Researcher: The target is a bacterial 8-oxo-dGTP diphosphatase.

Target sequence: MRVAAGLILRNGRYLITKRPRASFMGGYWEFPGGKREQGETIEECLRRELVEELGVEIKVGETFLDSCYRYPTRKIRLTTLRGVIISGEPQPIGCEALRWVLPHELLRYPLCPPDMEVAEKILMERKE

Starting minibinder sequence: SFLRELRAATKSPTAKQLIDVLSELVDEQREAKAAGRKPSPEEIEIFMRQAESIVRILRALGAMSDADGERFLAELRREFQ

This is the structural model for those sequences.
């Protein structure tokens, strides 16, 4: 399963979203994104998912991290891309909640395991 | 305590902030245990992943030695797992 996620930075904070309670890993937090559909690039996937889930348009930047994680029931390949909102204000359309979070506060949230790896990389790159 | 001493010795603002997060996570788990609330196996796993992640970062930032990191995590595992 190929998944796109966005590192959306605004005013020094990253956007994270809470998965719907009834979904796979419900109640866990993640960087916003979703599953790639047939025929789209990973960049196109991310742009589409952020419109659908949050109602925002983004400019997609560089790949930040490309990682894999094996859950007991599924294996995912997560491509995390940098992005900047160019239109709209995020609304929790396809998620239970959303938060703008300072980098060091990310690890207070019960992140999905692959998103935890992303947060670690963010923090290791923010050397004083 | 170890984390309090570590925080006092650390000059990095990022490392201090992470030590504070780790301290609060540990305190929350200890308070739950002392109050007789039984965290689920999943809640304990989440907590241990958070602690392991923060320790990895503190070691990478030079705020915690490798030996201290391994000792601290071993102590948490004995306490909560």
């Amino acid at each position: 399963m190929r998944v796109a996620a966005g590192l959306i930075l605004r005013n020094g904070r990253y956007l994270i979203t809470k998965r719907p309670r009834a979904s796979f890993m419900g109640g866990y937090w993640e960087f916003p994104g979703g599953k790639r559909e047939q025929g789209e690039t990973i960049e196109e996937c991310l742009r589409r998912e952020l419109v659908e889930e949050l109602g925002v348009e983004i400019k997609v930047g560089e790949t930040f991290l490309d990682s894999c994680y094996r859950y007991p029931t599924r294996k995912i390949r997560l491509t995390t891309l940098r992005g900047v909102i160019i239109s709209g204000e995020p609304q929790p359309i396809g998620c239970e909640a959303l938060r703008w979070v300072l980098p060091h506060e990310l690890l207070r949230y019960p992140l999905c395991p692959p998103d935890m790896e992303v947060a670690e990389k963010i923090l290791m790159e923010r050397k004083e | 305590s170890f984390l309090r001493e570590l925080r006092a010795a650390t000059k990095s603002p990022t490392a201090k902030q992470l030590i504070d997060v780790l301290s609060e996570l540990v305190d929350e788990q200890r308070e739950a245990k002392a109050a007789g609330r039984k965290p689920s196996p999943e809640e304990i796993e989440i907590f241990m992943r958070q602690a392991e992640s923060i320790v990895r970062i503190l070691r990478a930032l030079g705020a915690m030695s490798d030996a201290d990191g391994e000792r601290f995590l071993a102590e948490l595992r004995r306490e909560f797992q």

Modeller: All the structures and outcomes here come from computation, not from experiment.

Researcher: What happens when binder Glu42 goes to Arg and Ala60 to Val?

Modeller: The pair is predicted to strengthen binding and becomes the parent sequence, the basis for comparison. Both sit in binder helix 3. Glu42 hydrogen-bonds to target Tyr28, whereas Arg42 still rests against that ring but bonds to the backbone of target Gly26. Position 60 touches target Met124 either way, and binder Arg49 loses contact with target Pro113. Neither substitution can take the credit alone.

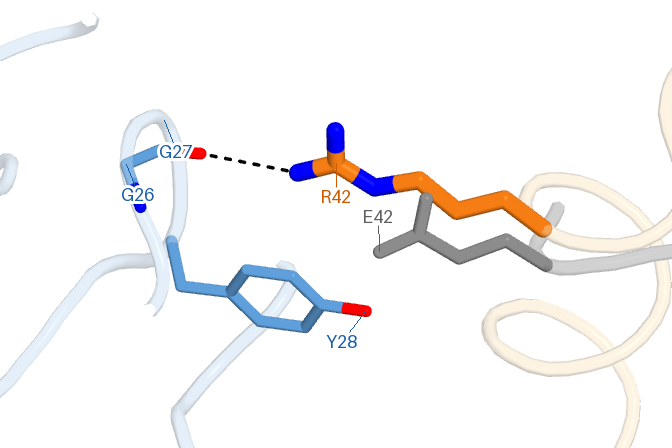
Binder Glu42 to Arg beside target Gly26, Gly27 and Tyr28, with the old side chain gray, the new one orange and target residues blue. These views use one predicted model apiece and draw its polar contacts as dashes; a bond that most other predictions lack is treated as absent in the text.

Researcher: And Gln50 to Ser, in the same helix?

Modeller: Predicted binding is weaker, so the parent sequence stays. Gln50 hydrogen-bonds to the backbone of target Leu107 and Arg108. Serine keeps only the Leu107 bond, probably because it is too short to span both.

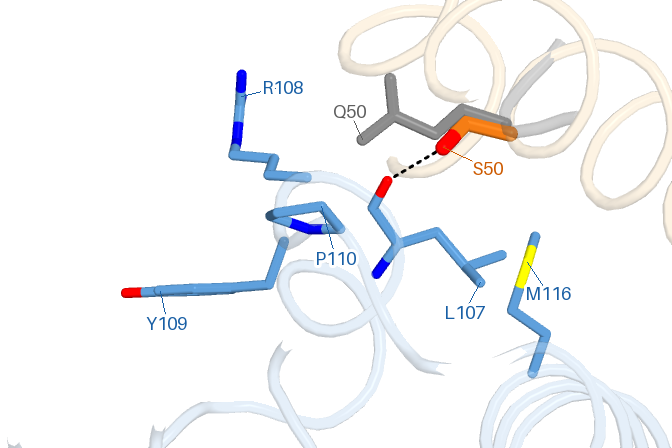
Binder Gln50 to Ser beside target Leu107, Arg108 and Tyr109.

Researcher: What about Thr14 to Glu with Gln50 to Glu?

Modeller: This step scores far below the parent sequence, and the binder cannot be placed reliably. Thr14, in helix 2, had hydrogen-bonded to target Arg126 and Glu128. At binder position 50, glutamate cannot donate hydrogen bonds to backbone carbonyls as glutamine can. That is a plausible cause, although either substitution could be responsible.

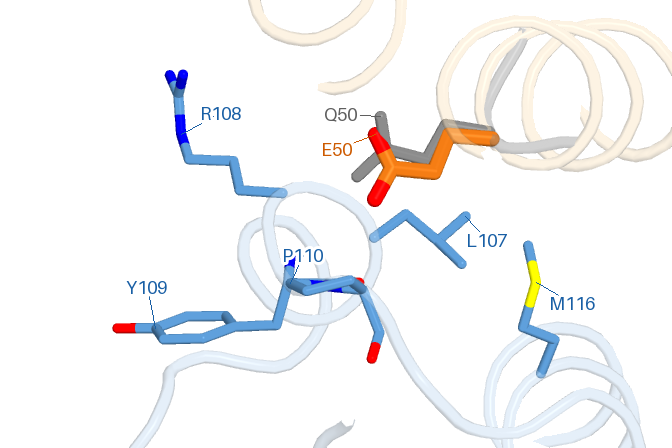
Binder Gln50 to Glu, overlaid on the parent pose, near target Leu107, Arg108 and Tyr109.

Researcher: How does the binder fare with Gln50 to Phe and Ser53 to Ile?

Modeller: The predicted effect is strongly negative, with no dependable bound structure. Ser53 normally lies against target Leu107 and Glu120 and hydrogen-bonds to the latter. Both replacements are bulkier and lack hydrogen-bonding groups, which may suit this partly polar patch poorly.

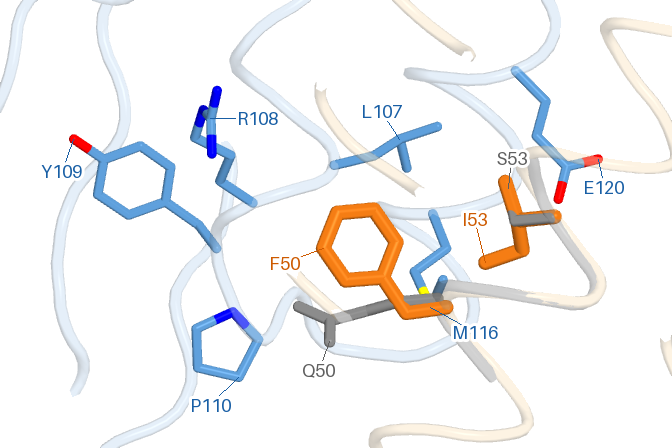
Binder Gln50 to Phe and Ser53 to Ile, overlaid on the parent pose, near target Leu107, Arg108 and Glu120.

Researcher: What does Gln17 to Leu do in binder helix 2?

Modeller: It is predicted to be very damaging. Gln17 lies against target His104 and hydrogen-bonds to it and to target Arg126. Leucine's side chain cannot make those bonds, suggesting that polarity matters here, though the variant's placement is too uncertain to show its contacts.

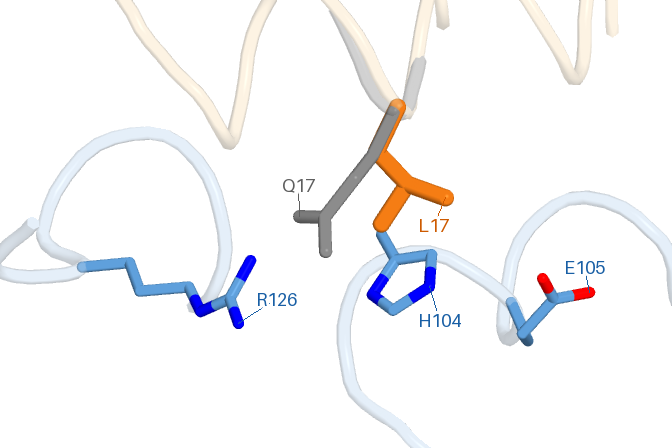
Binder Gln17 to Leu, overlaid on the parent pose, near target His104, Glu105 and Arg126.

Researcher: And Gln17 to Ser together with Arg56 to His?

Modeller: Predicted binding is much weaker. Ser17 still touches target His104 but loses glutamine's hydrogen bonds, and binder Leu18 loses contact with that histidine. In helix 3, Arg56's salt bridge to target Glu120 gives way to a histidine that only grazes Glu120 and Met124. Shorter reach at either position could explain the result.

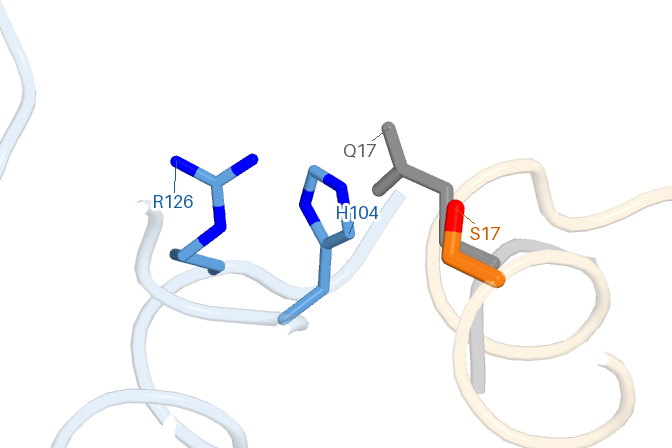
Binder Gln17 to Ser beside target His104 and Arg126.

Researcher: What comes of Glu24 to Asp and Leu25 to Tyr, in helix 2?

Modeller: They score far below the parent sequence and leave the binding arrangement unresolved. Glu24 had formed a salt bridge with target Arg108, while Leu25 only brushed target Leu107. Aspartate keeps the charge but may not reach, and tyrosine may crowd its surroundings.

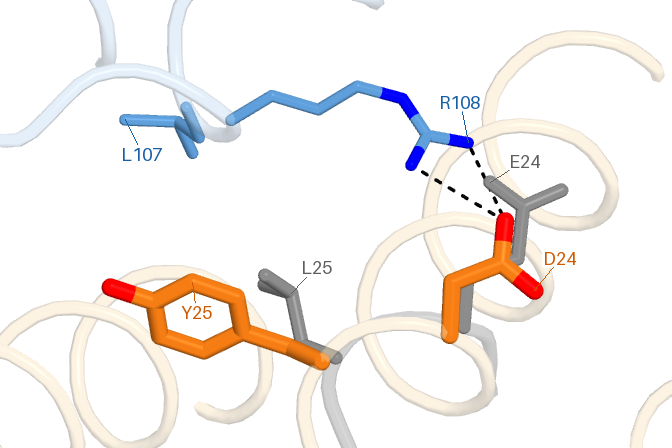
Binder Glu24 to Asp and Leu25 to Tyr near target Leu107 and Arg108.

Researcher: How about Ile46 to Val with Ile57 to Tyr, in helix 3?

Modeller: This step is predicted to weaken binding greatly, and no trustworthy complex emerges. Ile46 had rested on target Tyr28 and Pro110, and Ile57 on target Glu120, Leu123 and Met124. Valine might loosen the first patch, while tyrosine might overfill the second.

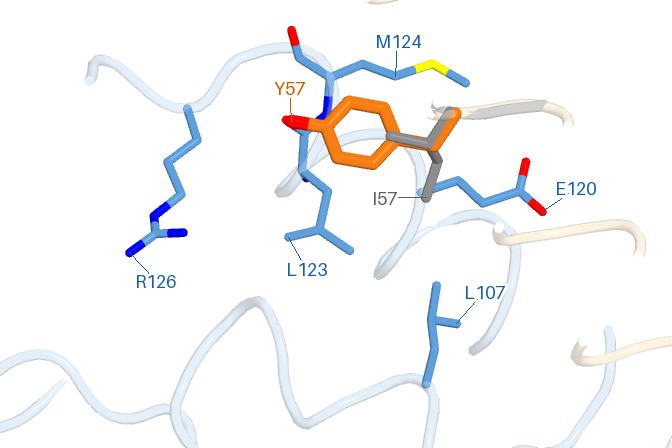
Binder Ile57 to Tyr, overlaid on the parent pose, near target Glu120, Leu123 and Met124.

Researcher: And binder Leu18 to Thr with Ser53 to Tyr?

Modeller: The predicted effect is sharply negative, with the binder's position uncertain. Threonine offers less nonpolar surface where Leu18 met target His104, and tyrosine may not fit where serine bonded to target Glu120. Their contributions cannot be separated.

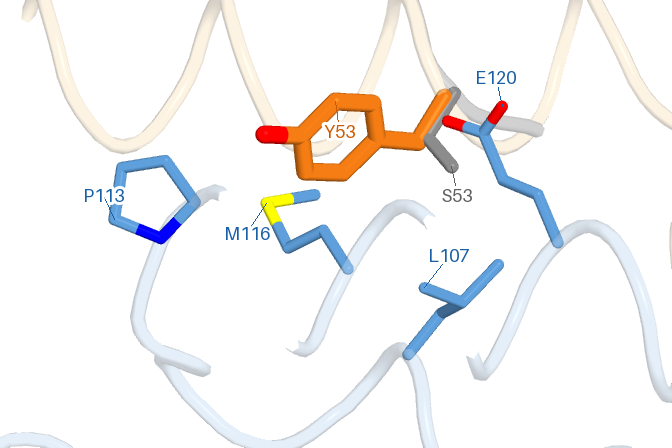
Binder Ser53 to Tyr, overlaid on the parent pose, near target Leu107, Met116 and Glu120.

Researcher: What about Pro13 to Arg with Val60 to Ala?

Modeller: The pair scores above the parent sequence and replaces it. In helix 2, Pro13 leans on target Glu128, whereas Arg13 hydrogen-bonds to it through the binder backbone, plausibly using the amide hydrogen that proline lacks. The restored Ala60 still touches target Met124, and binder Arg49 loses its bond to target Tyr69. The new backbone bond may help, but this step does not isolate it.

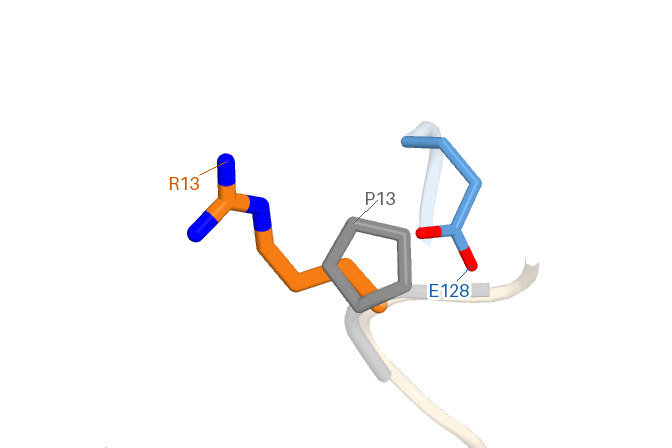
Binder Pro13 to Arg beside target Glu128.

Researcher: What does Val21 to Tyr do, further along helix 2?

Modeller: It is predicted to weaken binding severely. Valine sits against target Arg108, and tyrosine also reaches target Leu107. However, binder Leu18 loses contact with target His104 and Leu123, and binder Gln50 loses its bond to the Arg108 backbone. The large ring seems to gain its contact by displacing its neighbours.

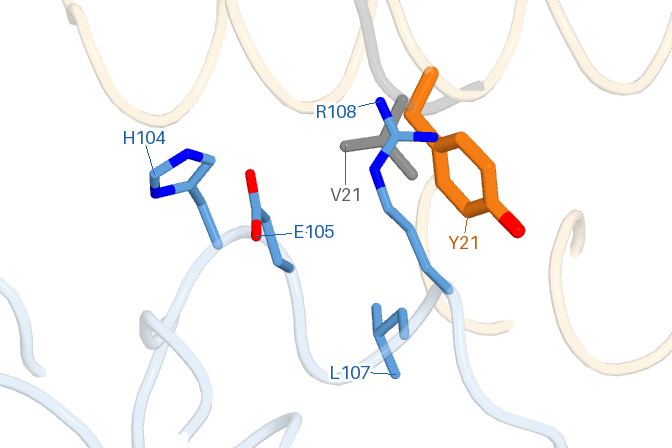
Binder Val21 to Tyr beside target His104, Leu107 and Arg108.

Researcher: And binder Arg13 to Phe?

Modeller: That scores far below the parent sequence. The backbone hydrogen bond to target Glu128 remains, so the contacts do not explain the drop. A nonpolar ring may be a poor neighbour for that acidic residue.

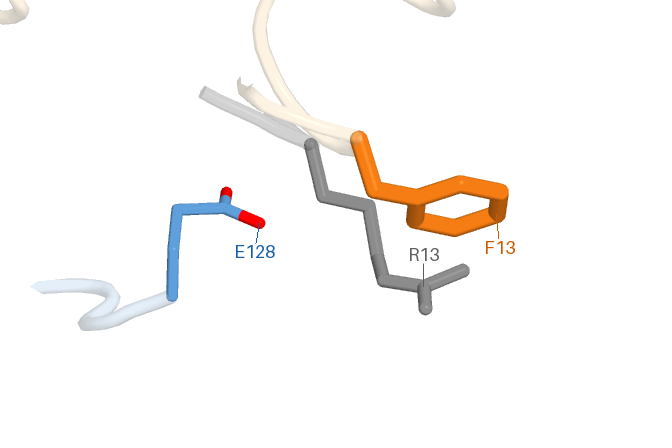
Binder Arg13 to Phe beside target Glu128.

Researcher: How does Arg59 to Lys fare, in binder helix 3?

Modeller: It is predicted to be tolerated, scoring about level, and is not carried forward. Both residues are positively charged, and neither makes lasting contact with the target.

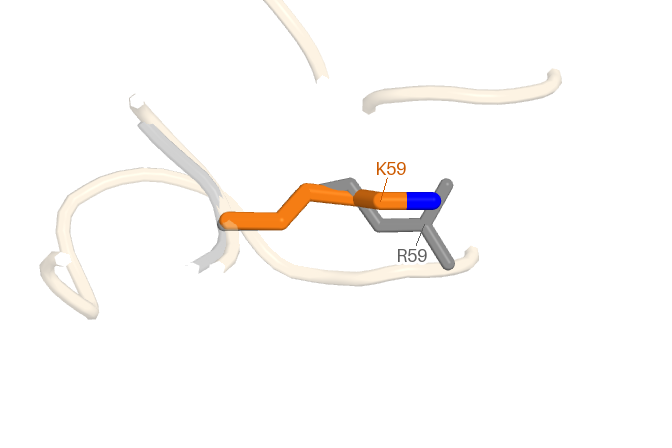
Binder Arg59 to Lys, with no target residue close enough to be drawn.

Researcher: What about binder Arg13 to His?

Modeller: Predicted binding is essentially unchanged, so Arg13 stays. Histidine keeps the backbone bond to target Glu128. Since phenylalanine keeps it too, the side chain also seems to matter, perhaps through the polarity that arginine and histidine share.

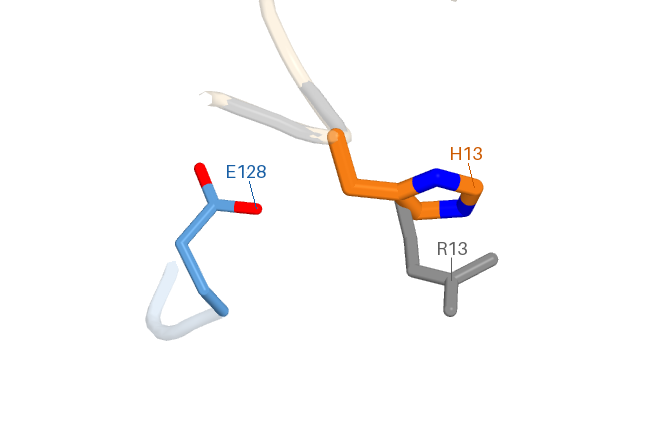
Binder Arg13 to His beside target Glu128.

Researcher: And binder Ile57 to Val?

Modeller: This substitution is predicted to be advantageous and joins the parent sequence. Valine touches target Glu120, Leu123 and Met124 just as isoleucine does, so the contacts offer no clear reason. A side chain one carbon smaller may settle more easily against that target helix.

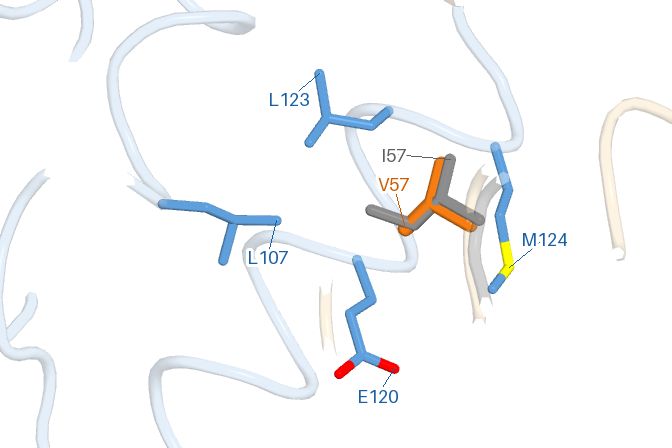
Binder Ile57 to Val beside target Glu120, Leu123 and Met124.

Researcher: What happens with Arg42 to Val and Ser53 to Met?

Modeller: Predicted binding is far weaker. Val42 loses the bond to the backbone of target Gly26 and hardly reaches target Tyr28. Met53 adds contact with target Met116 but gives up the hydrogen bond to target Glu120, and binder Val57 loses contact with target Leu123. The added packing apparently cannot offset these losses.

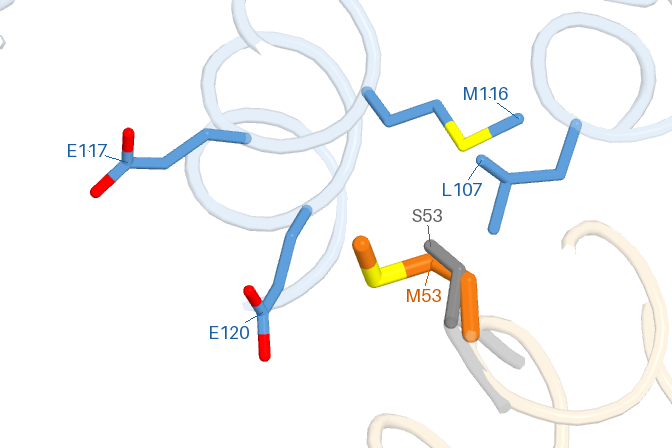
Binder Ser53 to Met beside target Leu107, Met116 and Glu120.

Researcher: How about Ile54 to Leu with Val57 to Tyr?

Modeller: The pair is predicted to be highly damaging, with no reliable docking. Ile54, in helix 3, had rested on target Leu107, and leucine branches differently. Tyrosine at binder position 57 again accompanies a large drop, which suggests crowding, but in both cases another substitution is present.

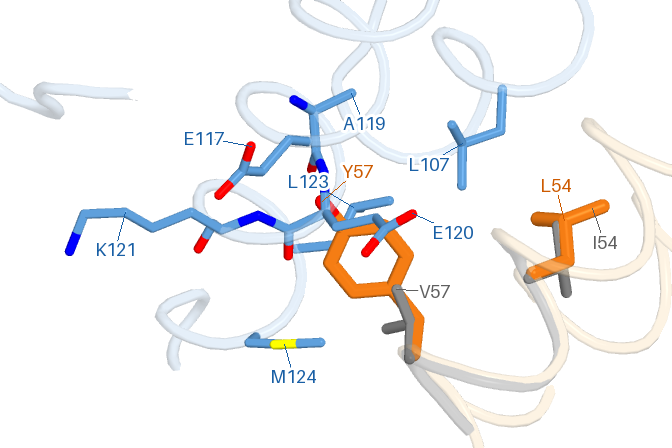
Binder Ile54 to Leu and Val57 to Tyr, overlaid on the parent pose, near target Leu107, Glu120, Leu123 and Met124.

Researcher: And Gln17 to Glu with Glu75 to Lys?

Modeller: The predicted effect is neutral, so the parent sequence stays. Here Gln17 touches target His104 and hydrogen-bonds to target Arg126. Glu17 keeps the His104 contact, adds a hydrogen bond to it and forms a salt bridge with Arg126. The cost of shielding a charge from water may cancel that gain. Position 75, in binder helix 4, has no persistent target contact either way.

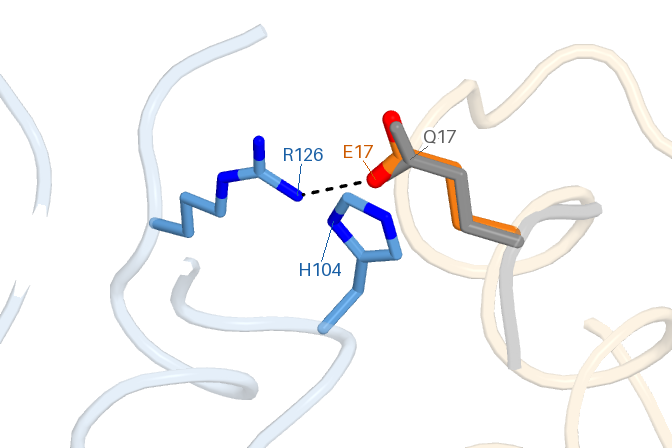
Binder Gln17 to Glu beside target His104 and Arg126.

Researcher: Which design ranks highest overall?

Modeller: The one carrying Pro13 to Arg, Glu42 to Arg and Ile57 to Val. It scores far above the start, and its interface is predicted with confidence.

Final sequence: SFLRELRAATKSRTAKQLIDVLSELVDEQREAKAAGRKPSPREIEIFMRQAESIVRVLRALGAMSDADGERFLAELRREFQ

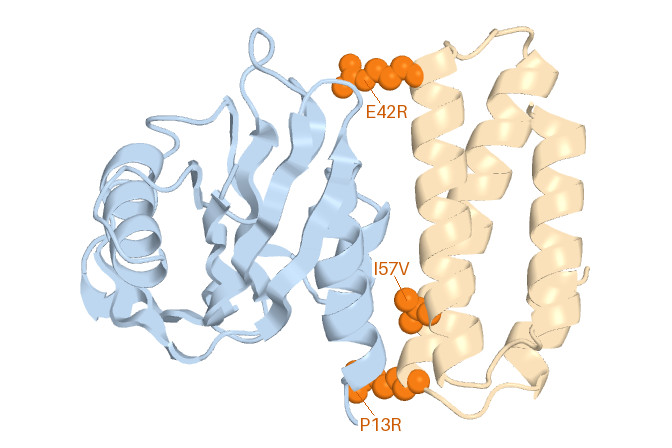
The final complex, with the target pale blue, the binder pale orange and side chains that differ from the start as orange spheres.

Researcher: What does this target want from a binder?

Modeller: The predictions favor two helices combining compact packing with well-placed polar groups. On binder helix 3, they favor an amide at 50 for the backbone of target Leu107 to Tyr109, and a small Ser53 and positive Arg56 for target Glu120. Binder Arg42 reaches target Gly26 and Tyr28, and binder Arg49 meets target Tyr69 and Met116. The aliphatic Ile46, Ile54, Val57 and Ala60 cover target Pro110, Leu107, Leu123 and Met124.

On binder helix 2, they favor Arg or His at 13, Thr14 and a Gln or Glu at 17 for target Arg126, Leu18 against target Leu123, and Val21 with the acidic Glu24 for target Arg108.

They disfavor Phe at binder position 13, Leu at 17, Tyr at 21 and Ser at 50. Bulky residues at 53 and 57 also look unfavorable, although that evidence comes only from paired substitutions.